The target is coproporphyrinogen III oxidase from Fusobacterium.

Target sequence: MLKHDFGIIGEKKEVFLEDNLILYMIDSFEWIKTLSGLEENVEKYGLNYHGITYFKGESITKLKNIILHWINIFSLGEDVIELRGMYYINSGKHSYGKYKKKYLIESLEKLVILCEKAEKENKIIKHWGI

Starting nanobody, numbered sequentially along the chain: QVQLQESGGGLVQPGGSLRLSCAASGSITIFDSLGWYRQPPGKQREWVATIYKDGSLEYADSVKGRFAISRDNAKNTVYLQMNDLKPEDTAVYYCNAMLGKAVSWGQGTQVTVSS

Predicted starting complex, target first:
Amino acid sequence: MLKHDFGIIGEKKEVFLEDNLILYMIDSFEWIKTLSGLEENVEKYGLNYHGITYFKGESITKLKNIILHWINIFSLGEDVIELRGMYYINSGKHSYGKYKKKYLIESLEKLVILCEKAEKENKIIKHWGI
Amino acid sequence: QVQLQESGGGLVQPGGSLRLSCAASGSITIFDSLGWYRQPPGKQREWVATIYKDGSLEYADSVKGRFAISRDNAKNTVYLQMNDLKPEDTAVYYCNAMLGKAVSWGQGTQVTVSS
Repeated sequence: MLKHDFGIIGEKKEVFLEDNLILYMIDSFEWIKTLSGLEENVEKYGLNYHGITYFKGESITKLKNIILHWINIFSLGEDVIELRGMYYINSGKHSYGKYKKKYLIESLEKLVILCEKAEKENKIIKHWGI
Repeated sequence: QVQLQESGGGLVQPGGSLRLSCAASGSITIFDSLGWYRQPPGKQREWVATIYKDGSLEYADSVKGRFAISRDNAKNTVYLQMNDLKPEDTAVYYCNAMLGKAVSWGQGTQVTVSS
């Protein structure tokens, strides 16, 4: 299970999202133009599941809007939501997690707030999958 | 079902080099990514390098410029060339292969960098 942290470059505050939550949403992140490196300015689409992804400019607004829609989708769920994560080929089993809906939505709301701050201040968001 | 087997680990002096191999029991061309990870003594497993289906490469900052990931599709093998090895590179090294949300892990090979 990876750790997924989002933060504004130059600031200490980080927003944590569960690995299974990231995996559940990850295909929608392919709609976002992202950067693998700031100096090389290597453009791609989506989240580097392992390693670092940067969101800059309009890509932050798109991330925010995608997350807002996921909040609305999860709000339709039961009080406890089961998320299916990675399939482990060696064992033939999926990773599963059961989460309180409120916890998932609160973590997504924290990311929306981070995006709003970065938009307002014209800063860069760094994702870190480790 | 794809099985992965690492080899090439061992004891090496600081500044030395090793090449790790990860042999797959089937075609590696189907996977979205192939990667190397390591677990230092008493620490959690950490990402090292990834080679994607399109040939693009990514490295952890701690190994950039010293390590090189590559693959040989005809041999169904992924490589990690490790140069300028340091004591902090001591770990069990694992390979994996990912397709969508599916992953296969190797069993690991020990690398020890000691003077």

All structures and binding outcomes here are predictions from modeled complexes, not measurements.

## Step 1: positions 101 and 104

With tryptophan in place of both Lys101 and Ser104 in the binder's CDR3, computed binding goes down sharply. Lys101 originally touches target Leu23 and hydrogen-bonds to its backbone, while Ser104 rests against target Ile89. The variant has no reliable pose, perhaps because of the added bulk. The starting design remains the parent sequence, the best so far, on which each step builds.

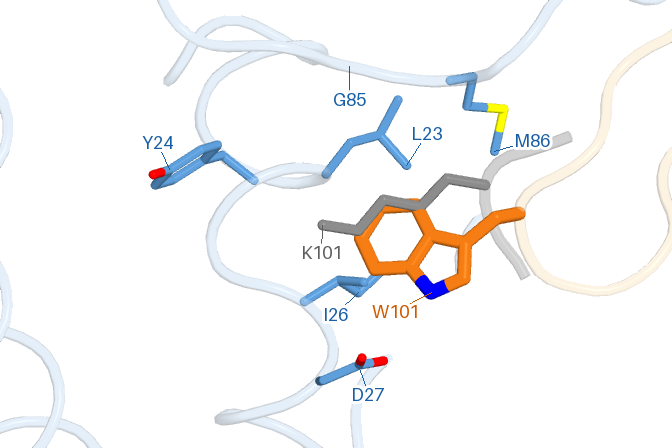
Tryptophan in place of Lys101 near target Leu23 and Met86, with the old side chain gray, the new one orange and target residues blue. The close-ups each come from a single predicted structure, whose polar contacts are dashed; the description keeps to bonds found in a majority of the models.

## Step 2: positions 31 and 52

Leucine in place of Phe31 in CDR1, with phenylalanine in place of Tyr52 in CDR2, is predicted to be damaging. Phe31 only grazes target Ile89, and Tyr52 target Asn48 and His50. Such light contacts do not explain why the variant cannot be placed confidently. Both edits are dropped.

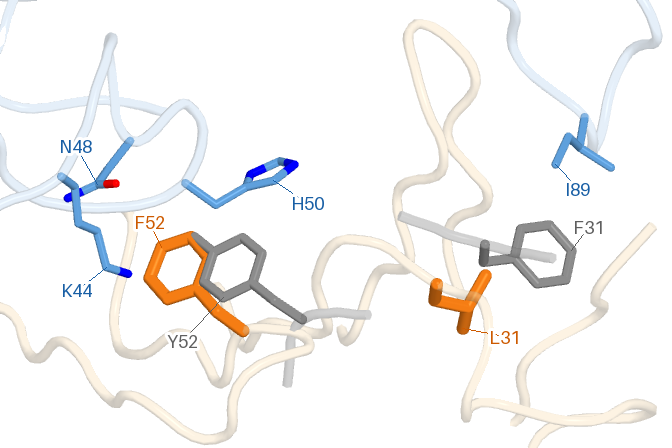
Leucine and phenylalanine in place of Phe31 and Tyr52, with target Asn48, His50 and Ile89.

## Step 3: position 54

Threonine in place of Asp54 leaves predicted binding essentially unchanged. Neither residue at this CDR2 position makes lasting contact with the target, which probably explains why the charge is dispensable. The parent sequence stays as it is.

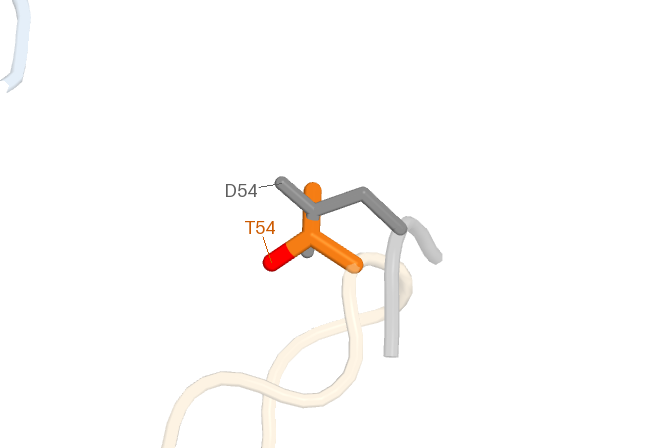
Threonine in place of Asp54, with no target residue close enough to draw.

## Step 4: positions 54 and 58

When threonine in place of Asp54 is joined by glutamine in place of Glu58, predicted affinity increases. Position 58 in CDR2 trades a hydrogen bond to target Asn48 for one to the backbone of Ile52, and settles against Gly51. Binder Tyr52 also gains a hydrogen bond to the target's His50 backbone.

Since Thr54 alone makes no difference, glutamine is the likely cause: its neutral amide can both donate and accept hydrogen bonds, which suits exposed backbone. Both edits enter the parent sequence.

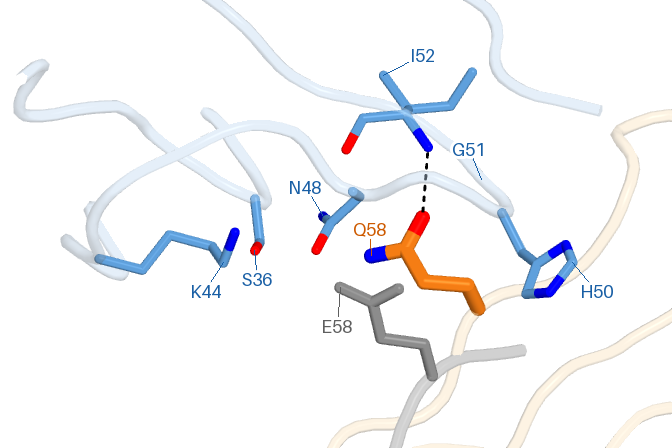
Glutamine in place of Glu58, with target Asn48, Gly51 and Ile52.

## Step 5: positions 56 and 103

Threonine in place of Ser56, together with phenylalanine in place of Val103, is expected to help. Thr56 in CDR2 just reaches target Ser36. Phe103 in CDR3 keeps valine's backbone pairing with target Tyr87 and Ile89 and its packing against Met86 and Tyr88, while binder Trp105 gains contact with target Asn90. A ring may cover this nonpolar patch better, though the edits share the credit. Both are carried forward.

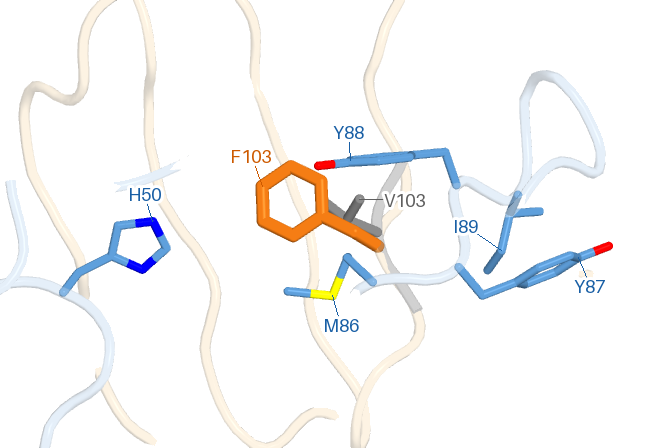
Phenylalanine in place of Val103, with target Met86 and Tyr88.

## Step 6: positions 101 and 103

Predicted binding is greatly reduced by arginine in place of Lys101 and glutamine in place of Phe103. Arg101 touches target Leu23 and Ile26 but loses the hydrogen bond to Leu23's backbone. Gln103 hydrogen-bonds to target His50, yet puts a polar group against Met86 and Tyr88, a plausible cost. Binder Trp47, Tyr52 and Trp105 also lose contacts. Neither edit is kept.

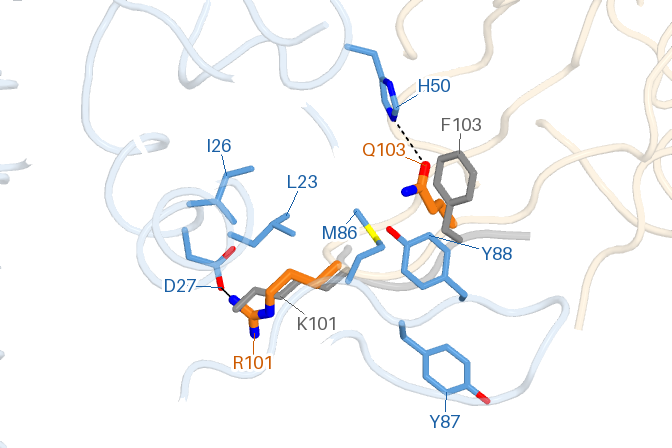
Arginine and glutamine in place of Lys101 and Phe103, with target Leu23, His50 and Met86.

## Step 7: position 102

Leucine in place of Ala102 is predicted to be highly damaging. The alanine lies against target Ile89, between binder residues that pair with the target's backbone. With leucine, no dependable pose emerges, suggesting that space here is tight. Alanine stays.

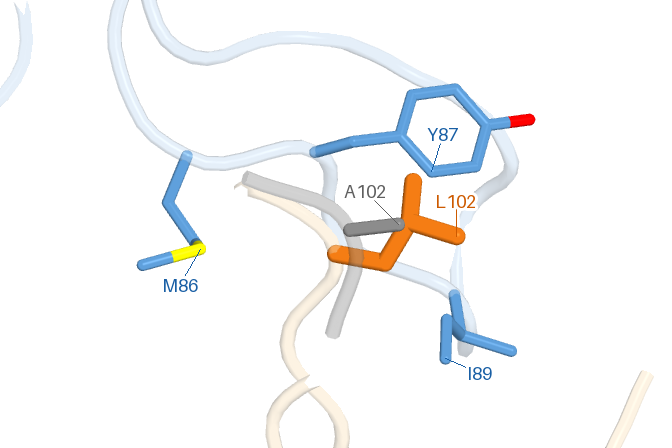
Leucine in place of Ala102, with target Tyr87 and Ile89.

## Step 8: position 58

With tyrosine in place of Gln58, predicted affinity decreases steeply. Tyrosine still touches target Gly51, but gives up the packing and backbone hydrogen bond at Ile52 for a bond to Asn48. The original glutamate also bonds to Asn48, so Ile52 appears to be the more valuable partner. Glutamine is retained.

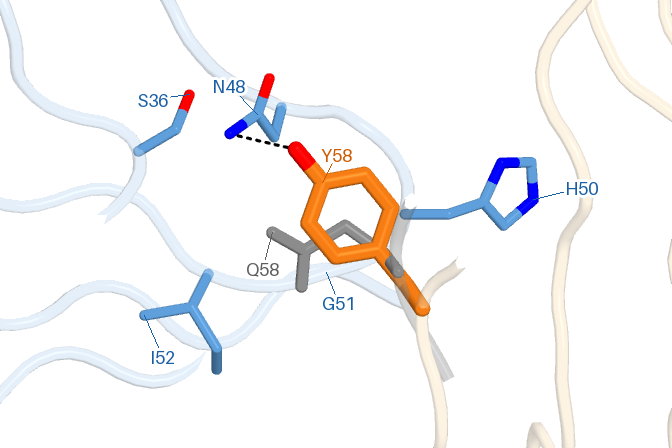
Tyrosine in place of Gln58, with target Asn48, Gly51 and Ile52.

## Step 9: positions 52 and 103

Glutamate in place of Tyr52, combined with valine in place of Phe103, is expected to hurt badly. In the parent sequence, Tyr52 lies against target Asn48 and hydrogen-bonds to the backbone of Tyr49 and His50. Glutamate merely brushes target Lys44 and Asn48. Val103 keeps phenylalanine's partners, but binder Trp105 loses its packing against target Asn90. Either change could contribute, and both are discarded.

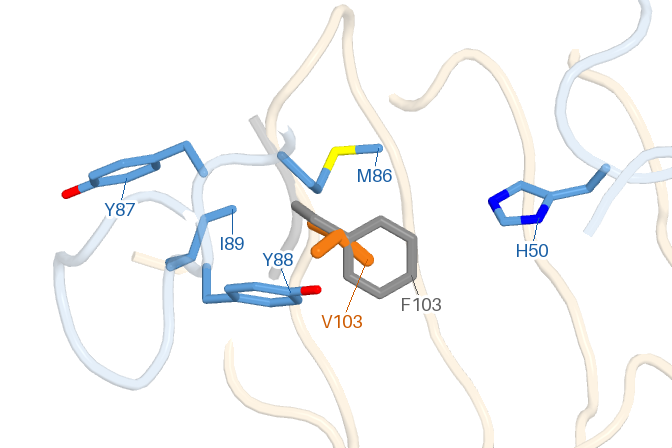
Valine in place of Phe103, with target Met86 and Tyr88.

## Step 10: position 96

Predicted binding is improved by tyrosine in place of Asn96. The asparagine, at the base of CDR3, has no stable contact with the target. Tyrosine reaches target His50, setting its ring against the histidine and forming a hydrogen bond. This pairing of aromatic surface and polar tip probably accounts for the gain, and Tyr96 joins the parent sequence.

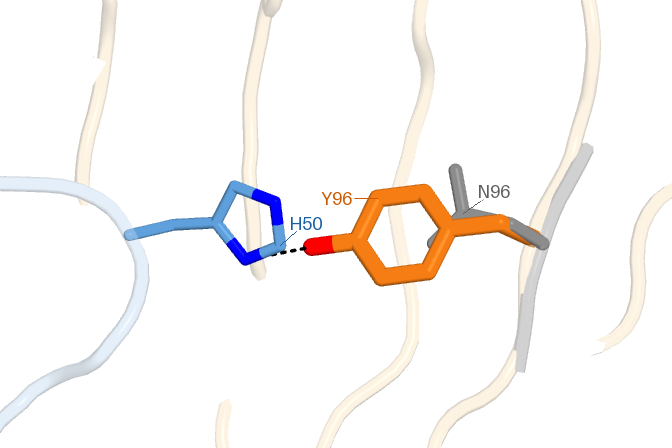
Tyrosine in place of Asn96, with target His50.

## Step 11: positions 52 and 58

Computed binding goes down heavily with glutamate in place of Tyr52 and aspartate in place of Gln58. Glu52 forms a salt bridge with target Lys44 but lacks tyrosine's hydrogen bonds to the backbone. Asp58 still bonds to target Ile52's backbone but no longer packs against that residue. The salt bridge apparently cannot repay these losses, and neither edit is adopted.

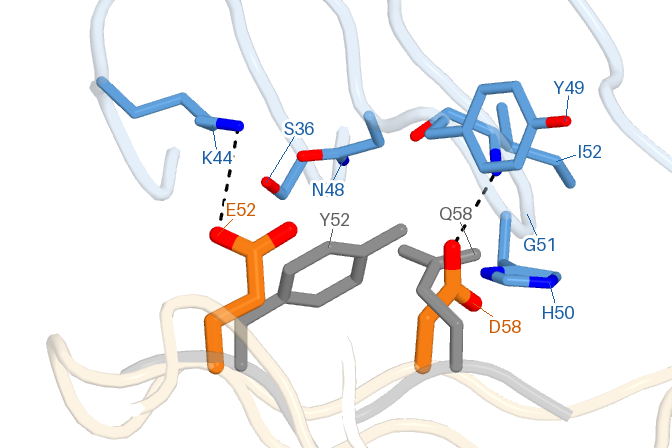
Glutamate and aspartate in place of Tyr52 and Gln58, with target Lys44, His50 and Ile52.

## Step 12: position 52

Tryptophan in place of Tyr52 greatly reduces predicted binding. The larger ring spreads over target Asn48, Tyr49 and His50, but the hydrogen bonds to their backbone disappear. This single edit suggests that tyrosine's hydroxyl matters more than extra aromatic surface. Tyrosine stays.

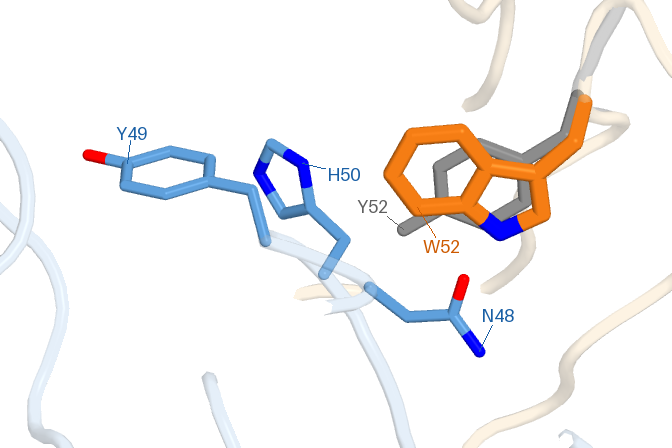
Tryptophan in place of Tyr52, with target Asn48, Tyr49 and His50.

## Step 13: positions 52 and 103

For leucine in place of Tyr52 and methionine in place of Phe103, predicted affinity decreases markedly. Leu52 touches target Asn48, but its side chain cannot hydrogen-bond. Met103 keeps target Met86 while exchanging Tyr88 for His50, and binder Tyr96 loses its hydrogen bond to that histidine. Hydrophobicity alone seems insufficient for this pair, which is set aside.

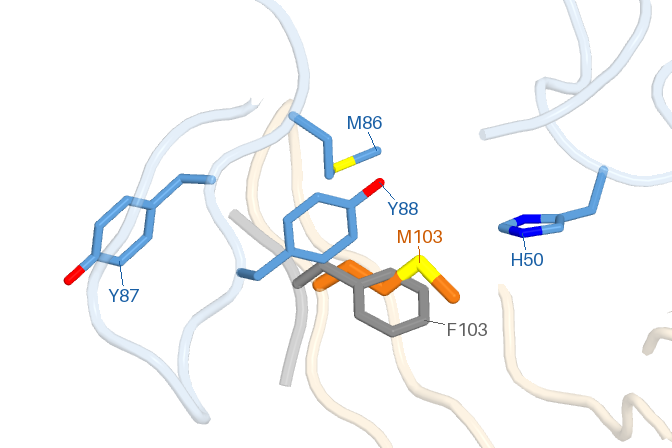
Methionine in place of Phe103, with target His50, Met86 and Tyr88.

## Step 14: position 103

Glycine in place of Phe103 is predicted to be severely damaging. Backbone pairing with target Tyr87 and Ile89 survives, but the packing against Met86 and Tyr88 is gone, and new hydrogen bonds from binder Thr50 and Ser104 do not compensate. The side chain itself therefore seems important, although glycine's flexibility may add to the cost. Phenylalanine remains.

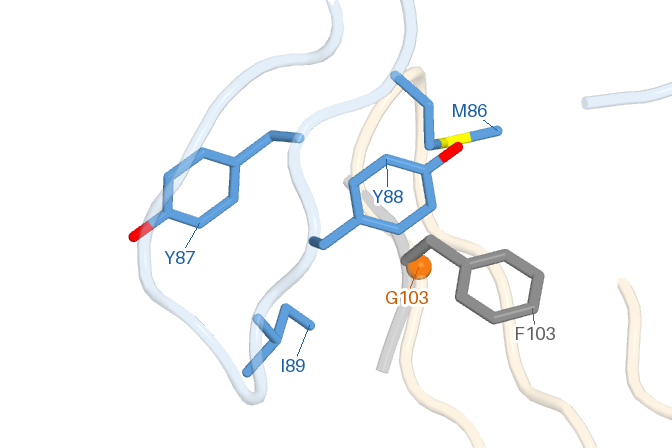
Glycine in place of Phe103, with target Met86 and Tyr88.

## Step 15: position 101

With tyrosine in place of Lys101, computed binding goes down a long way. Tyrosine preserves lysine's contact with target Leu23 and backbone pairing with Tyr87, and adds Ile26 and Tyr49. Binder Gln58 loses its packing against target Ile52, but the contacts do not clearly explain so large a drop. Lysine is kept.

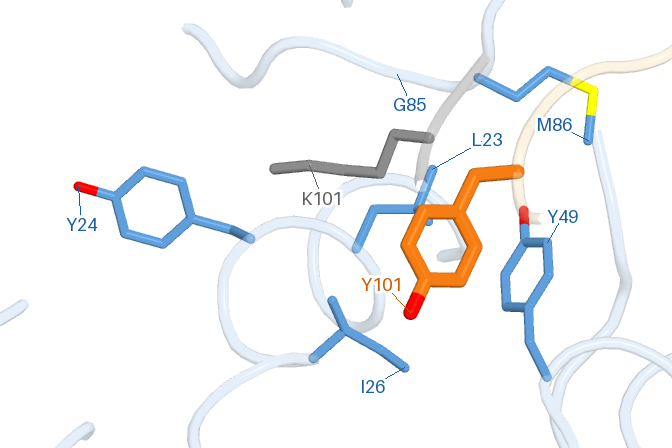
Tyrosine in place of Lys101, with target Leu23, Ile26 and Tyr49.

## Step 16: position 58

Isoleucine in place of Gln58 is expected to hurt considerably. It rests on target Asn48 instead of Gly51 and Ile52, and has no polar group for Ile52's backbone. Binder Trp47 also loses contact with target Ile130. The site appears to need both reach and hydrogen bonding, and glutamine stays.

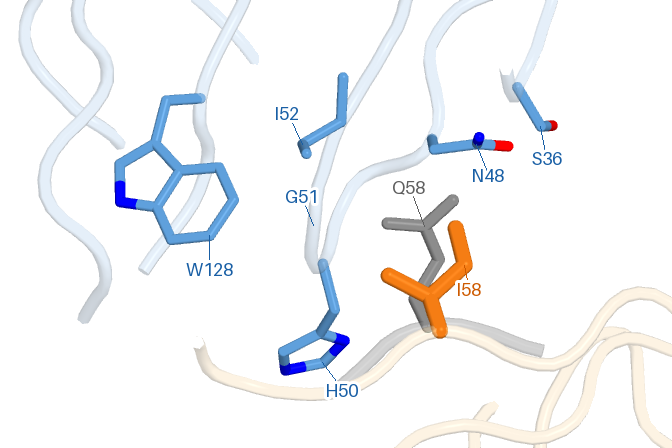
Isoleucine in place of Gln58, with target Asn48, Gly51 and Ile52.

## Step 17: positions 56 and 58

Serine in place of Thr56, with aspartate in place of Gln58, leaves predicted binding much reduced. Ser56 loses the faint contact with target Ser36. Asp58 keeps the hydrogen bond to target Ile52's backbone but no longer packs against Gly51 or Ile52, and binder Tyr52 loses its bond to target Tyr49. The Ile52 bond alone seems insufficient, though the edits' effects cannot be separated. Both are dropped.

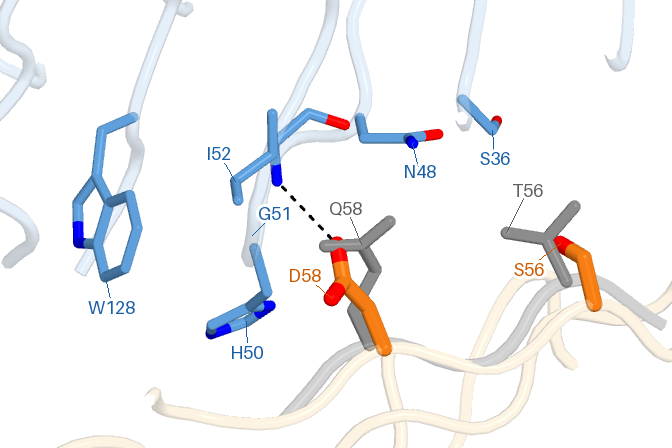
Serine and aspartate in place of Thr56 and Gln58, with target Ser36, Gly51 and Ile52.

## Step 18: position 101

Predicted affinity decreases sharply with phenylalanine in place of Lys101. The ring retains target Leu23 and adds Ile26, with the backbone pairing to Tyr87 intact, so the contacts leave the loss unexplained. Lysine's charge or slender shape may matter, since arginine, tried only alongside another edit, is bulkier and the aromatic rings are uncharged. Lysine remains.

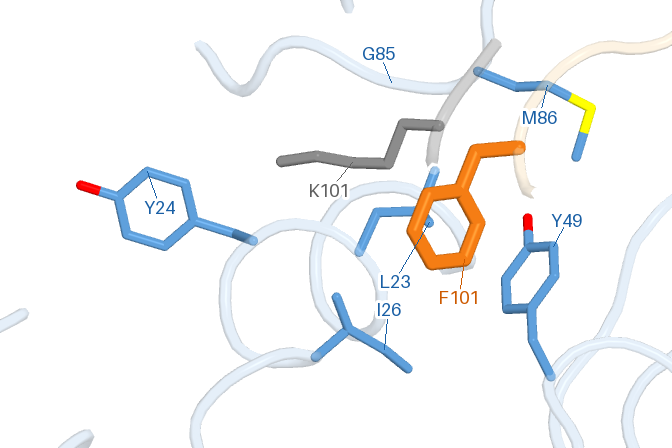
Phenylalanine in place of Lys101, with target Leu23 and Ile26.

## What the predictions favor

The best design carries Thr54, Thr56, Gln58, Tyr96 and Phe103. Its modeled interface is confident, and its predicted binding is far better than the starting nanobody's.

Best design: QVQLQESGGGLVQPGGSLRLSCAASGSITIFDSLGWYRQPPGKQREWVATIYKTGTLQYADSVKGRFAISRDNAKNTVYLQMNDLKPEDTAVYYCYAMLGKAFSWGQGTQVTVSS

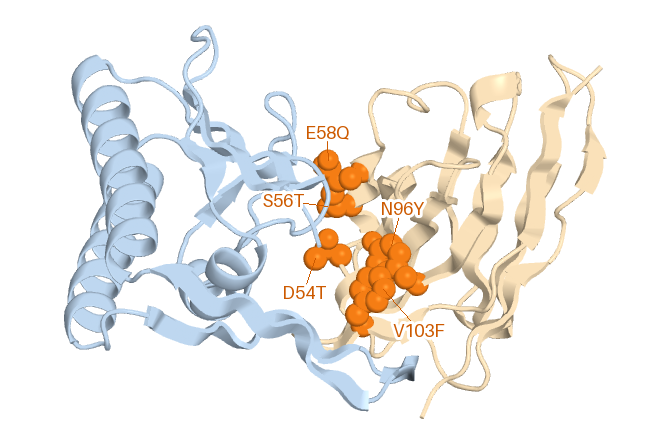
The whole final complex, with the target pale blue, the binder pale orange and side chains that differ from the start as orange spheres.

Along the target's Met86 to Asn90 stretch, the predictions favor backbone pairing from CDR3, with lysine at binder position 101, a small alanine at 102 and phenylalanine at 103 covering target Met86 and Tyr88. Binder Met98 and Trp105 complete this surface.

Around target Asn48 to Ile52, they favor side chains that both pack and hydrogen-bond: tyrosine at binder positions 52 and 96 and glutamine at 58, supported by framework Tyr37 and Trp47.

They disfavor aromatic rings at 101, bulk at 102, removing the side chain at 103, and replacements at 52 or 58 that give up hydrogen bonds to the target's backbone or the packing beside them, even when new contacts appear in exchange.